Side-chain changes in a nanobody against a CdiI immunity protein

The target is a CdiI immunity protein domain-containing protein from Gammaproteobacteria, or possibly one domain of it. Its site is mostly helical, with exposed hydrophobic side chains alongside several acidic ones.

Target sequence: MGLEDEYVGDADWQTFVRLYEEDYLDDNARTLAKAMDDNLDMAVVLYGKRGLKEGLWWLEQVVPALGNKRPGDCLKNPKLIRRLRMALMSMP

Starting binder, a 123-residue nanobody: QVQLQESGGGLVQAGGSLRLSCTTSGFTRYLMQVSWFRQAPGEEREFVGAIYILFGRTDYADSVKGRFTISRDNAKNTFYLQMNSLKTEDTAVYYCAASDGIGLRRPPGFHYWGQGTQVTVSS

Computed backbone of the complex, before any changes:
């Protein structure tokens, strides 16, 4: 099944996000958030892992770990949001 | 800069035990997973197990589950692989590796690698 079946839970997600917010919550993260339907939590993680340029590029890709969806296609569905969060946490 | 160094390898008889160490320096708080891999001659690197640093959970390959245990020291700069009930099939170079991601089982997901330590299990 999809990554959402292994989702760590909202509390652990927020712990992960707070770690990234300490160093990466800035105007570049907010720019990335605008491309992510204002989901700043996911944007700060993506920014921290890939930077602004590669983060914006990644948002346009068909991603196998998302079930061959683009990240933008995951933003309005709670199940797909959990999948996207897991993809971000699993991203090296 | 994260750096990893394995130690503790050697020659051991089948049925025996050995503990490997992975000492980290330059550790960042963004490291999420430390894993052990092994590589026998002529084979690809194989996942052995992982510890998920932030969440405190461990995960193991089926081939070693119940025999191998991963832990971390109190100073949080050394990771251990305790190997019990060793078999000749466990003979390999063992590597520790680290990543900013979680749930990773394949080598391309790891940006930081040690140089490896040889484990040889004799019959």
């Amino acid at each position: 099944m999809g990554l959402e079946d292994e989702y760590v839970g909202d509390a652990d997600w927020q712990t992960f996000v707070r770690l990234y917010e300490e160093d990466y919550l800035d105007d570049n993260a907010r720019t990335l958030a605008k491309a992510m339907d204002d989901n700043l939590d996911m944007a700060v993680v993506l920014y921290g892992k890939r930077g602004l340029k590669e983060g914006l590029w990644w948002l346009e890709q068909v991603v196998p770990a998302l079930g061959n969806k683009r990240p933008g296609d995951c933003l309005k569905n709670p199940k797909l949001i959990r999948r996207l969060r897991m993809a971000l946490m699993s991203m090296p | 800069q994260v750096q990893l160094q394995e130690s503790g390898g050697g020659l051991v008889q089948a049925g025996g035990s050995l503990r490997l160490s992975c000492t980290t320096s330059g550790f960042t708080r963004y490291l999420m997973q430390v894993s052990w891999f092994r590589q026998a001659p002529g084979e690809e690197r194989e996942f052995v197990g992982a510890i998920y640093i932030l969440f405190g959970r461990t995960d193991y390959a089926d081939s070693v589950k119940g025999r191998f245990t991963i832990s971390r020291d109190n100073a949080k700069n050394t990771f251990y692989l305790q190997m019990n009930s060793l078999k000749t099939e466990d003979t390999a170079v063992y590597y520790c590796a680290a990543s900013d991601g979680i749930g990773l089982r394949r080598p391309p997901g790891f940006h930081y690698w040690g140089q490896g330590t040889q484990v040889t299990v004799s019959s």

Every structure and every effect on binding here comes from computation rather than experiment. Numbering is sequential along each chain, with no antibody scheme, and all changes are in the binder.

1. Y30R/M32L/I102F. In CDR1, Y30 lies against target L19, Y20, D23 and Y24, hydrogen bonding to D23 and the L19 backbone, while M32 touches target F16. In CDR3, I102 rests on target M89 and makes backbone hydrogen bonds to M89 and S90. When you put these changes into the starting binder, predicted affinity falls. The mutant cannot be placed reliably on the target, so the cause is unclear.

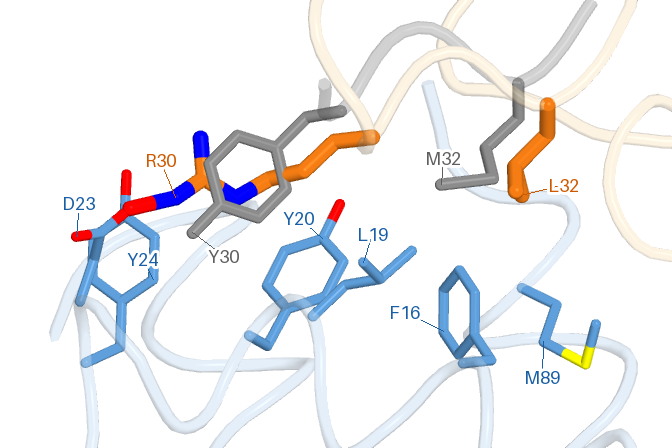
Y30R and M32L near target F16, L19, Y20 and D23, with old side chains gray, new ones orange and target residues blue. Each close-up shows one of several predicted models, with close polar atoms joined by dashes; a bond that most other predictions lack is treated as absent in the text.

2. F55K/R57Y/G101Y. In CDR2, F55 touches target D12 and R57 forms a salt bridge with it, while CDR3's G101 grazes target K49 and M89 through P92. Introducing these changes is expected to lower binding. The new geometry is uncertain, but tyrosine cannot replace arginine's charge and may be too bulky for the glycine's place.

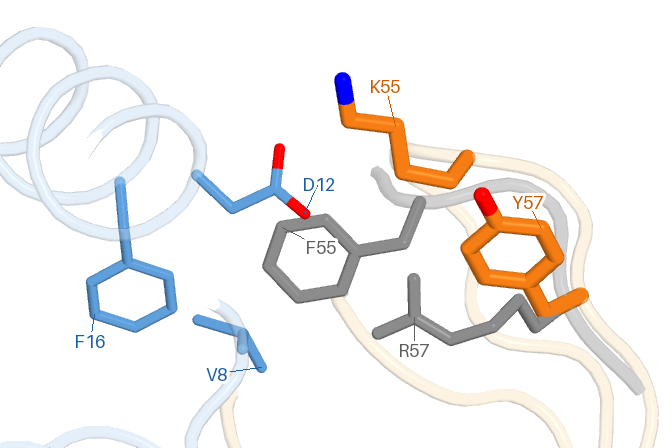
F55K and R57Y, overlaid on the earlier pose, near target V8, D12 and F16.

3. Y30R/I102F/H111D. Y30 and I102 hydrogen bond to target D23 and M89 respectively, and CDR3's H111 leans on target P92. Here's what the set does to this binder: it lowers predicted affinity. No dependable complex emerges, though Y30R and I102F, shared with mutant 1, are natural suspects.

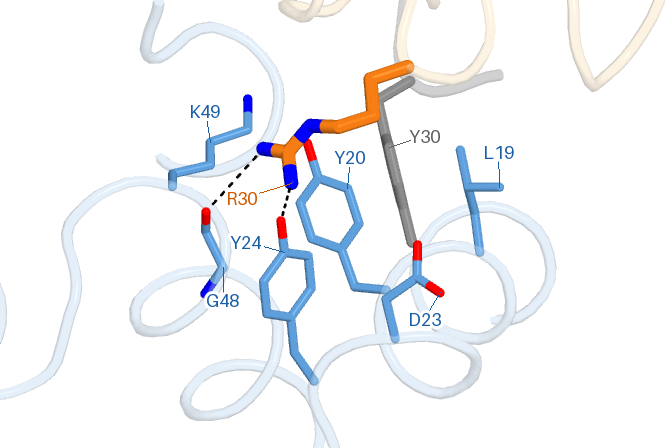
Y30R beside target L19, Y20, D23 and Y24.

4. M32I. The methionine sits against the ring of target F16. When you put isoleucine there, predicted affinity rises sharply, and this becomes the running best. I32 still touches F16, while binder Y30 loses its packing with target D23 and Y24. A stiffer, branched side chain may fit better in this background, but the contacts don't explain so large a gain.

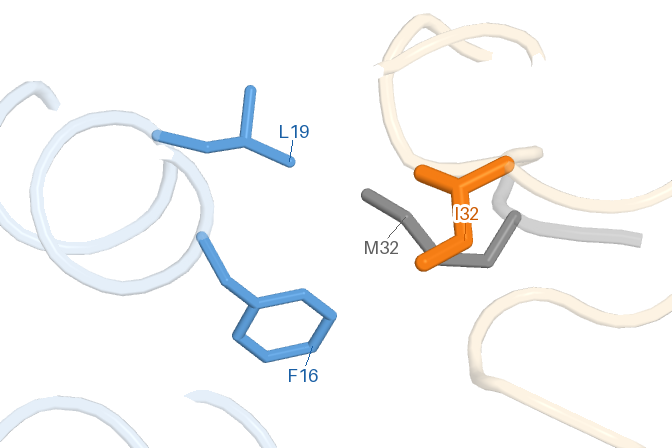
M32I beside target F16 and L19.

5. R29H/Y30A/R57Y. CDR1's R29 forms salt bridges with target E22 and D23 and hydrogen bonds to the L19 backbone. Y30 also bonds to target D23, and R57 pairs with target D12. Introducing these changes is predicted to lower binding greatly. The pose is unresolved, plausibly because the target's acidic groups lose their partners in both loops.

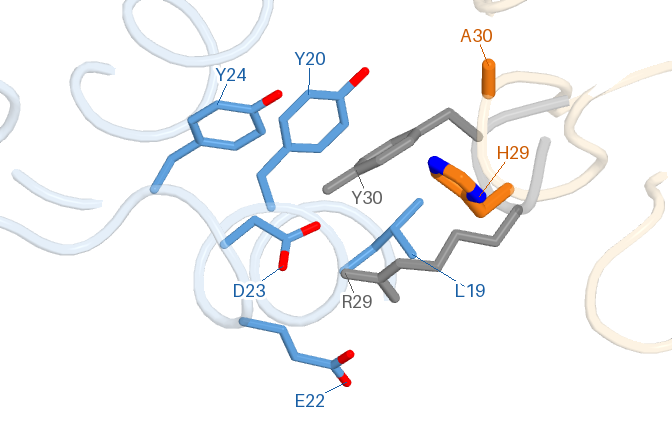
R29H and Y30A, overlaid on the earlier pose, near target L19, E22 and D23.

6. I32D/D100Q/L104F. I32 touches target F16; in CDR3, D100 skims target Y20 and K49, and L104 meets target E6. Here's the computed effect: affinity drops steeply. The new contacts are uncertain, but a carboxylate beside F16 would probably pay to shed water and get little back.

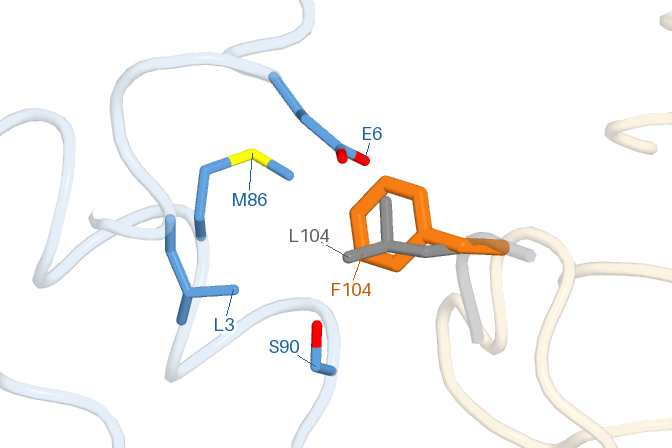
L104F among target L3, E6, M86 and S90.

7. R29Y. The arginine lies along target L19 and E22, pairing its charge with E22 and D23. When you put tyrosine in its place, predicted affinity falls a long way, and no trustworthy pose remains. This lone change shows that R29 matters in the model, most likely because a neutral ring cannot make its salt bridges.

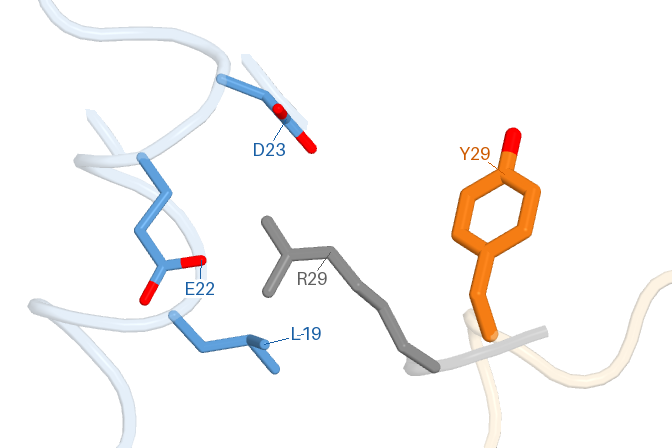
R29Y, overlaid on the earlier pose, near target L19, E22 and D23.

8. I32L/D100Y/I102F. I32 contacts target F16, D100 is peripheral, and I102 shares a backbone hydrogen bond with target M89. Introducing this set is expected to lower binding substantially. L32 still meets F16, and Y100 makes only glancing contact. F102 reaches target V8 and M86 as well as M89, but the M89 hydrogen bond disappears. The ring may displace the loop's backbone, though losing I32 could also contribute.

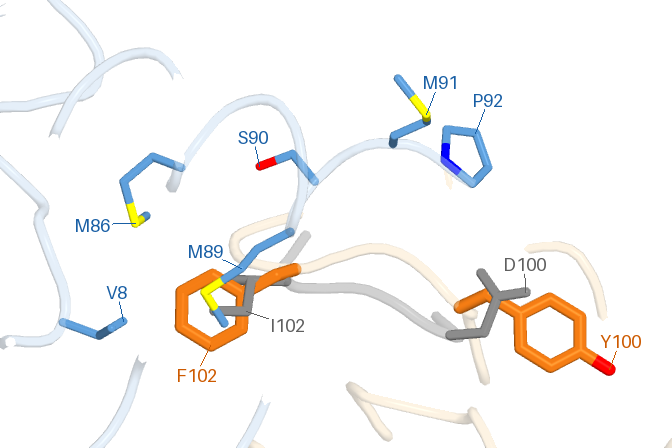
I102F and D100Y near target V8, M86, M89 and M91.

9. Y30L/D100V/H111M. Y30 touches target L19 and Y20 and bonds to D23, D100 brushes target K49, and H111 meets target P92. Here's what these do to the binder: they cut predicted affinity severely. The docking is uncertain, but leucine's inability to hydrogen bond with D23 is one possible cause.

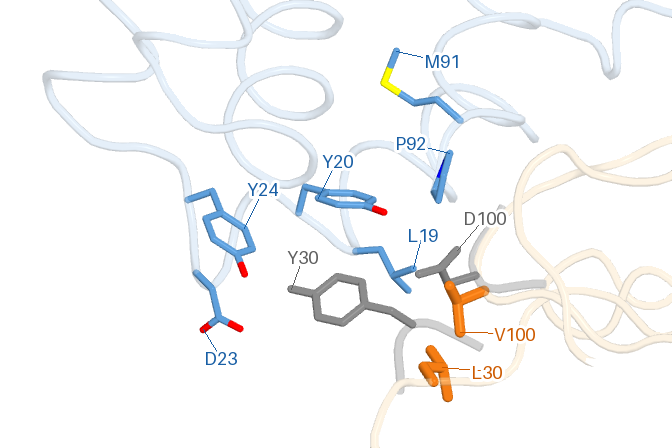
Y30L and D100V near target L19, Y20, D23 and P92.

10. R29Q/Y30F/H111W. R29 and Y30 both engage target D23, and H111 rests on target P92. When you put these in, modelled affinity falls sharply, with no reliable placement. Glutamine lacks the charge and phenylalanine the hydroxyl, so the loss may reflect weaker polar pairing with D23.

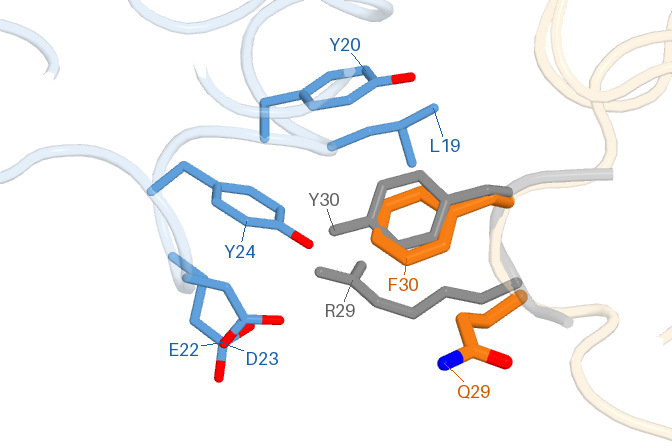
Y30F and R29Q beside target L19, Y20, E22 and D23.

11. Y30H/L54Q/F55N. Y30 covers target L19 and Y20, CDR2's L54 lies on target T15 and F16, and F55 meets target D12. Introducing these changes is predicted to lower binding heavily. The binding mode is unclear, though more polar side chains probably suit the hydrophobic patch around F16 and L19 poorly.

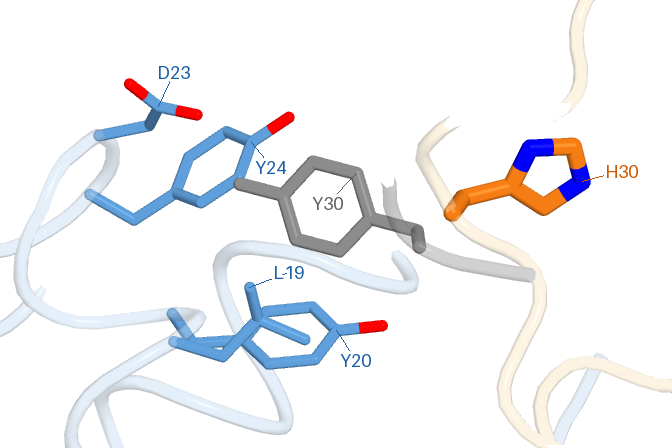
Y30H, overlaid on the earlier pose, near target L19, Y20, D23 and Y24.

12. Y30I/F55R/D100L. Y30 bonds to target D23, F55 touches target D12, and D100 lightly contacts target Y20 and K49. Here's the predicted result: much lower affinity. No pose is convincing, but any attraction between the new arginine and D12 apparently fails to offset the other effects, including the loss of two aromatic rings.

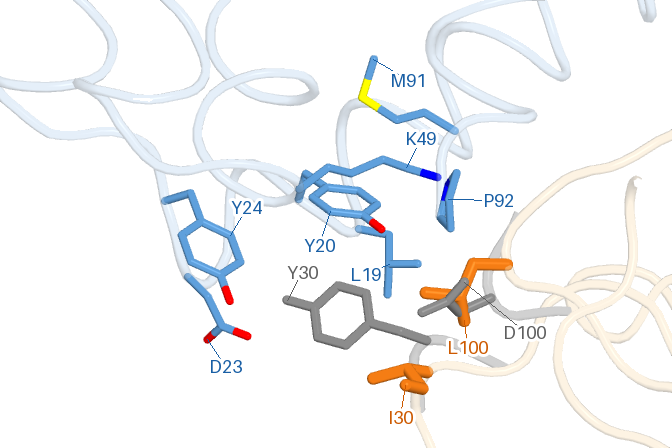
Y30I and D100L, overlaid on the earlier pose, near target Y20, D23 and K49.

13. L54I/G103Q/G109Y. L54 sits on target T15 and F16, while neither CDR3 glycine makes lasting contact. When you put these into the binder, predicted affinity rises, and all three join I32 in the running best. I54 adds contact with target L19, Q103 hydrogen bonds to the backbone of target S90, and Y109 finds no steady partner. The first two look like the contributors, but neither is tested alone.

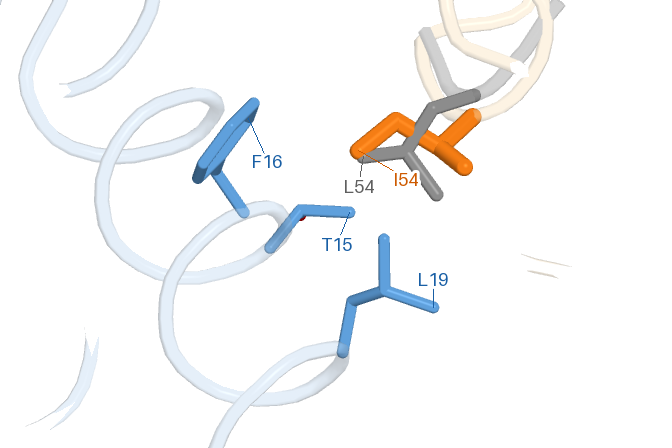
L54I against target T15, F16 and L19.

14. I32M/D100N/H111D. In the running best, I32 touches target F16, D100 makes a backbone hydrogen bond to target K49, and H111 grazes target P92. Introducing these changes is expected to raise binding, and this becomes the running best. M32 keeps the F16 contact, while N100 and D111 hardly reach the target. Binder Q103 gains another hydrogen bond to target S90, and binder L104 reaches target M86, although R29 and I102 each lose a hydrogen bond. CDR3 may settle more favorably. Since isoleucine beat methionine in mutant 4, don't assume that the reversal itself helps.

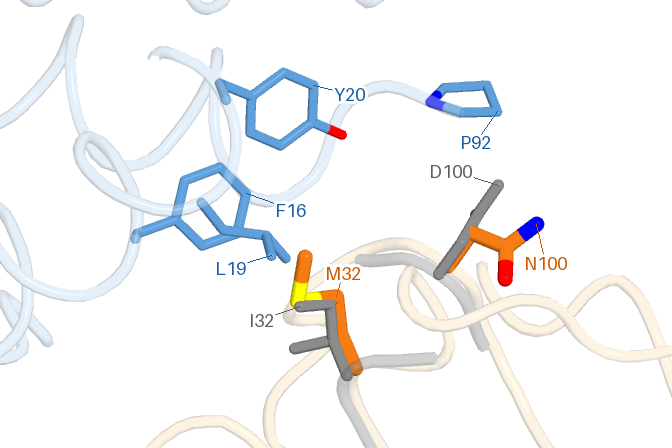
I32M and D100N near target F16, L19, Y20 and P92.

15. R29F/Y30V/R106V. R29 pairs with target E22 and D23, Y30 bonds to D23, and CDR3's R106 just reaches target L3. Here's what the set does: it lowers computed affinity drastically. None of the new residues keeps a steady contact, and binder I54 loses target T15. Releasing this part of CDR1 probably accounts for much of the drop.

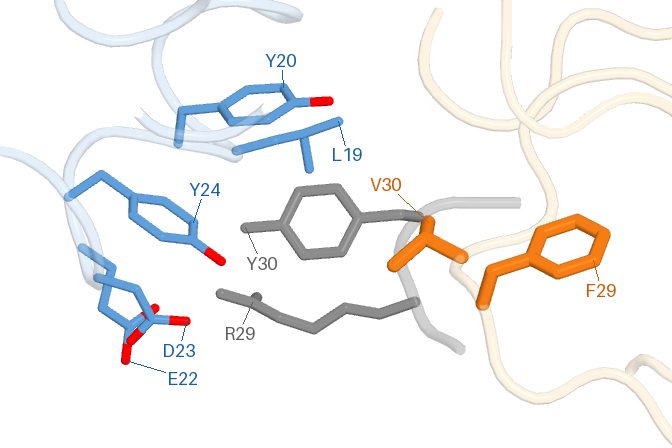
Y30V and R29F near target L19, Y20, E22 and D23.

16. Y30F/R57Q/L104T. Y30 bonds to target D23, R57 pairs with target D12, and L104 lies against target E6 and M86. When you put these in, predicted affinity falls steeply. The complex is poorly defined, and the missing hydroxyl, charge and hydrophobic bulk could each play a part.

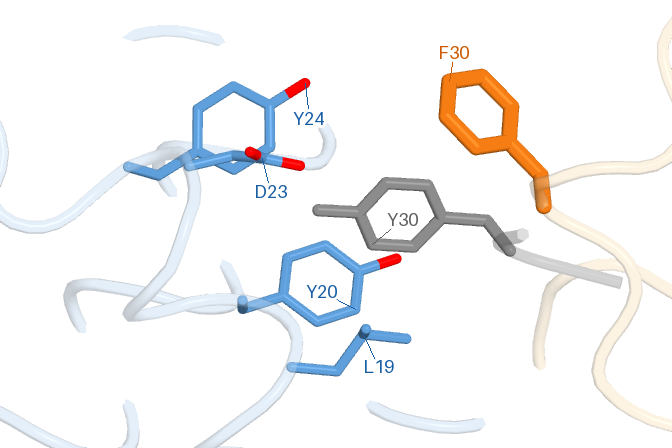
Y30F, overlaid on the earlier pose, near target L19, Y20, D23 and Y24.

17. Y30R/I54L/I102Y. Y30 contacts target L19, Y20 and D23; I54 spans target T15, F16 and L19; and I102 touches target F16 and M89. Introducing these changes is predicted to lower binding greatly. L54 keeps the same partners, but R30 retains only L19, and Y102 loses F16 while gaining a backbone bond to target S90. Binder R29 also loses both salt bridges, suggesting that Y30 helps position its neighbor.

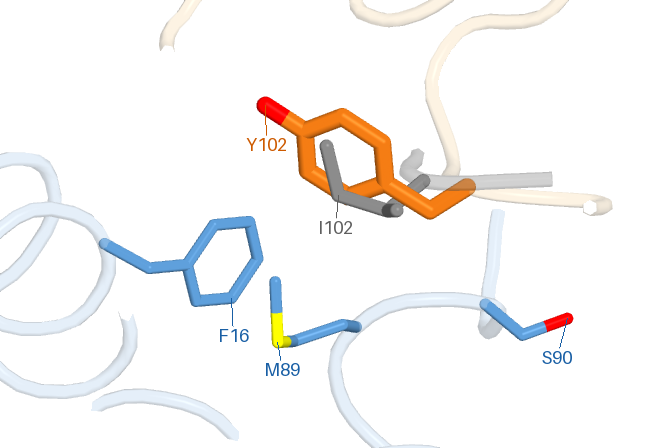
I102Y beside target F16, M89 and S90.

The overall best is mutant 14, which is predicted to bind far better than the start and has a confidently modelled interface. It carries L54I/D100N/G103Q/G109Y/H111D, with position 32 back at methionine.

Final sequence: QVQLQESGGGLVQAGGSLRLSCTTSGFTRYLMQVSWFRQAPGEEREFVGAIYIIFGRTDYADSVKGRFTISRDNAKNTFYLQMNSLKTEDTAVYYCAASNGIQLRRPPYFDYWGQGTQVTVSS

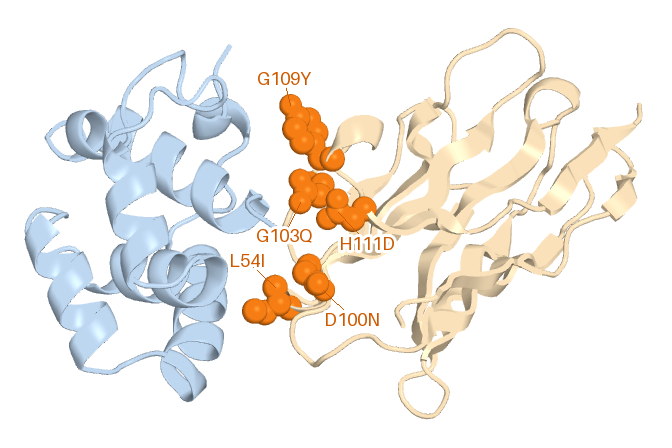
The final complex, with the target pale blue, the binder pale orange and side chains that differ from the start as orange spheres.

Opposite the target's acidic residues, the predictions favor specific polar partners: binder R29 for target E22 and D23, binder Y30 for D23, and binder R57 for target D12. Only R29 is tested alone, but every mutant replacing Y30 or R57 also fares worse.

Around target F16 and L19, they favor hydrophobic side chains: isoleucine or methionine at binder position 32, isoleucine at 54 and phenylalanine at 55. In CDR3, they favor I102 with its backbone bonded to target M89, a hydrogen-bonding Q103 for target S90, and L104 against target E6 and M86. Binder positions 100, 109 and 111 make little direct contact in the best design.

The changes to avoid, by these predictions, are removing the charge at 29 or the tyrosine at 30, placing polar groups against target F16, and putting an aromatic ring at 102. All but the first of these warnings rest on mutants with several changes at once.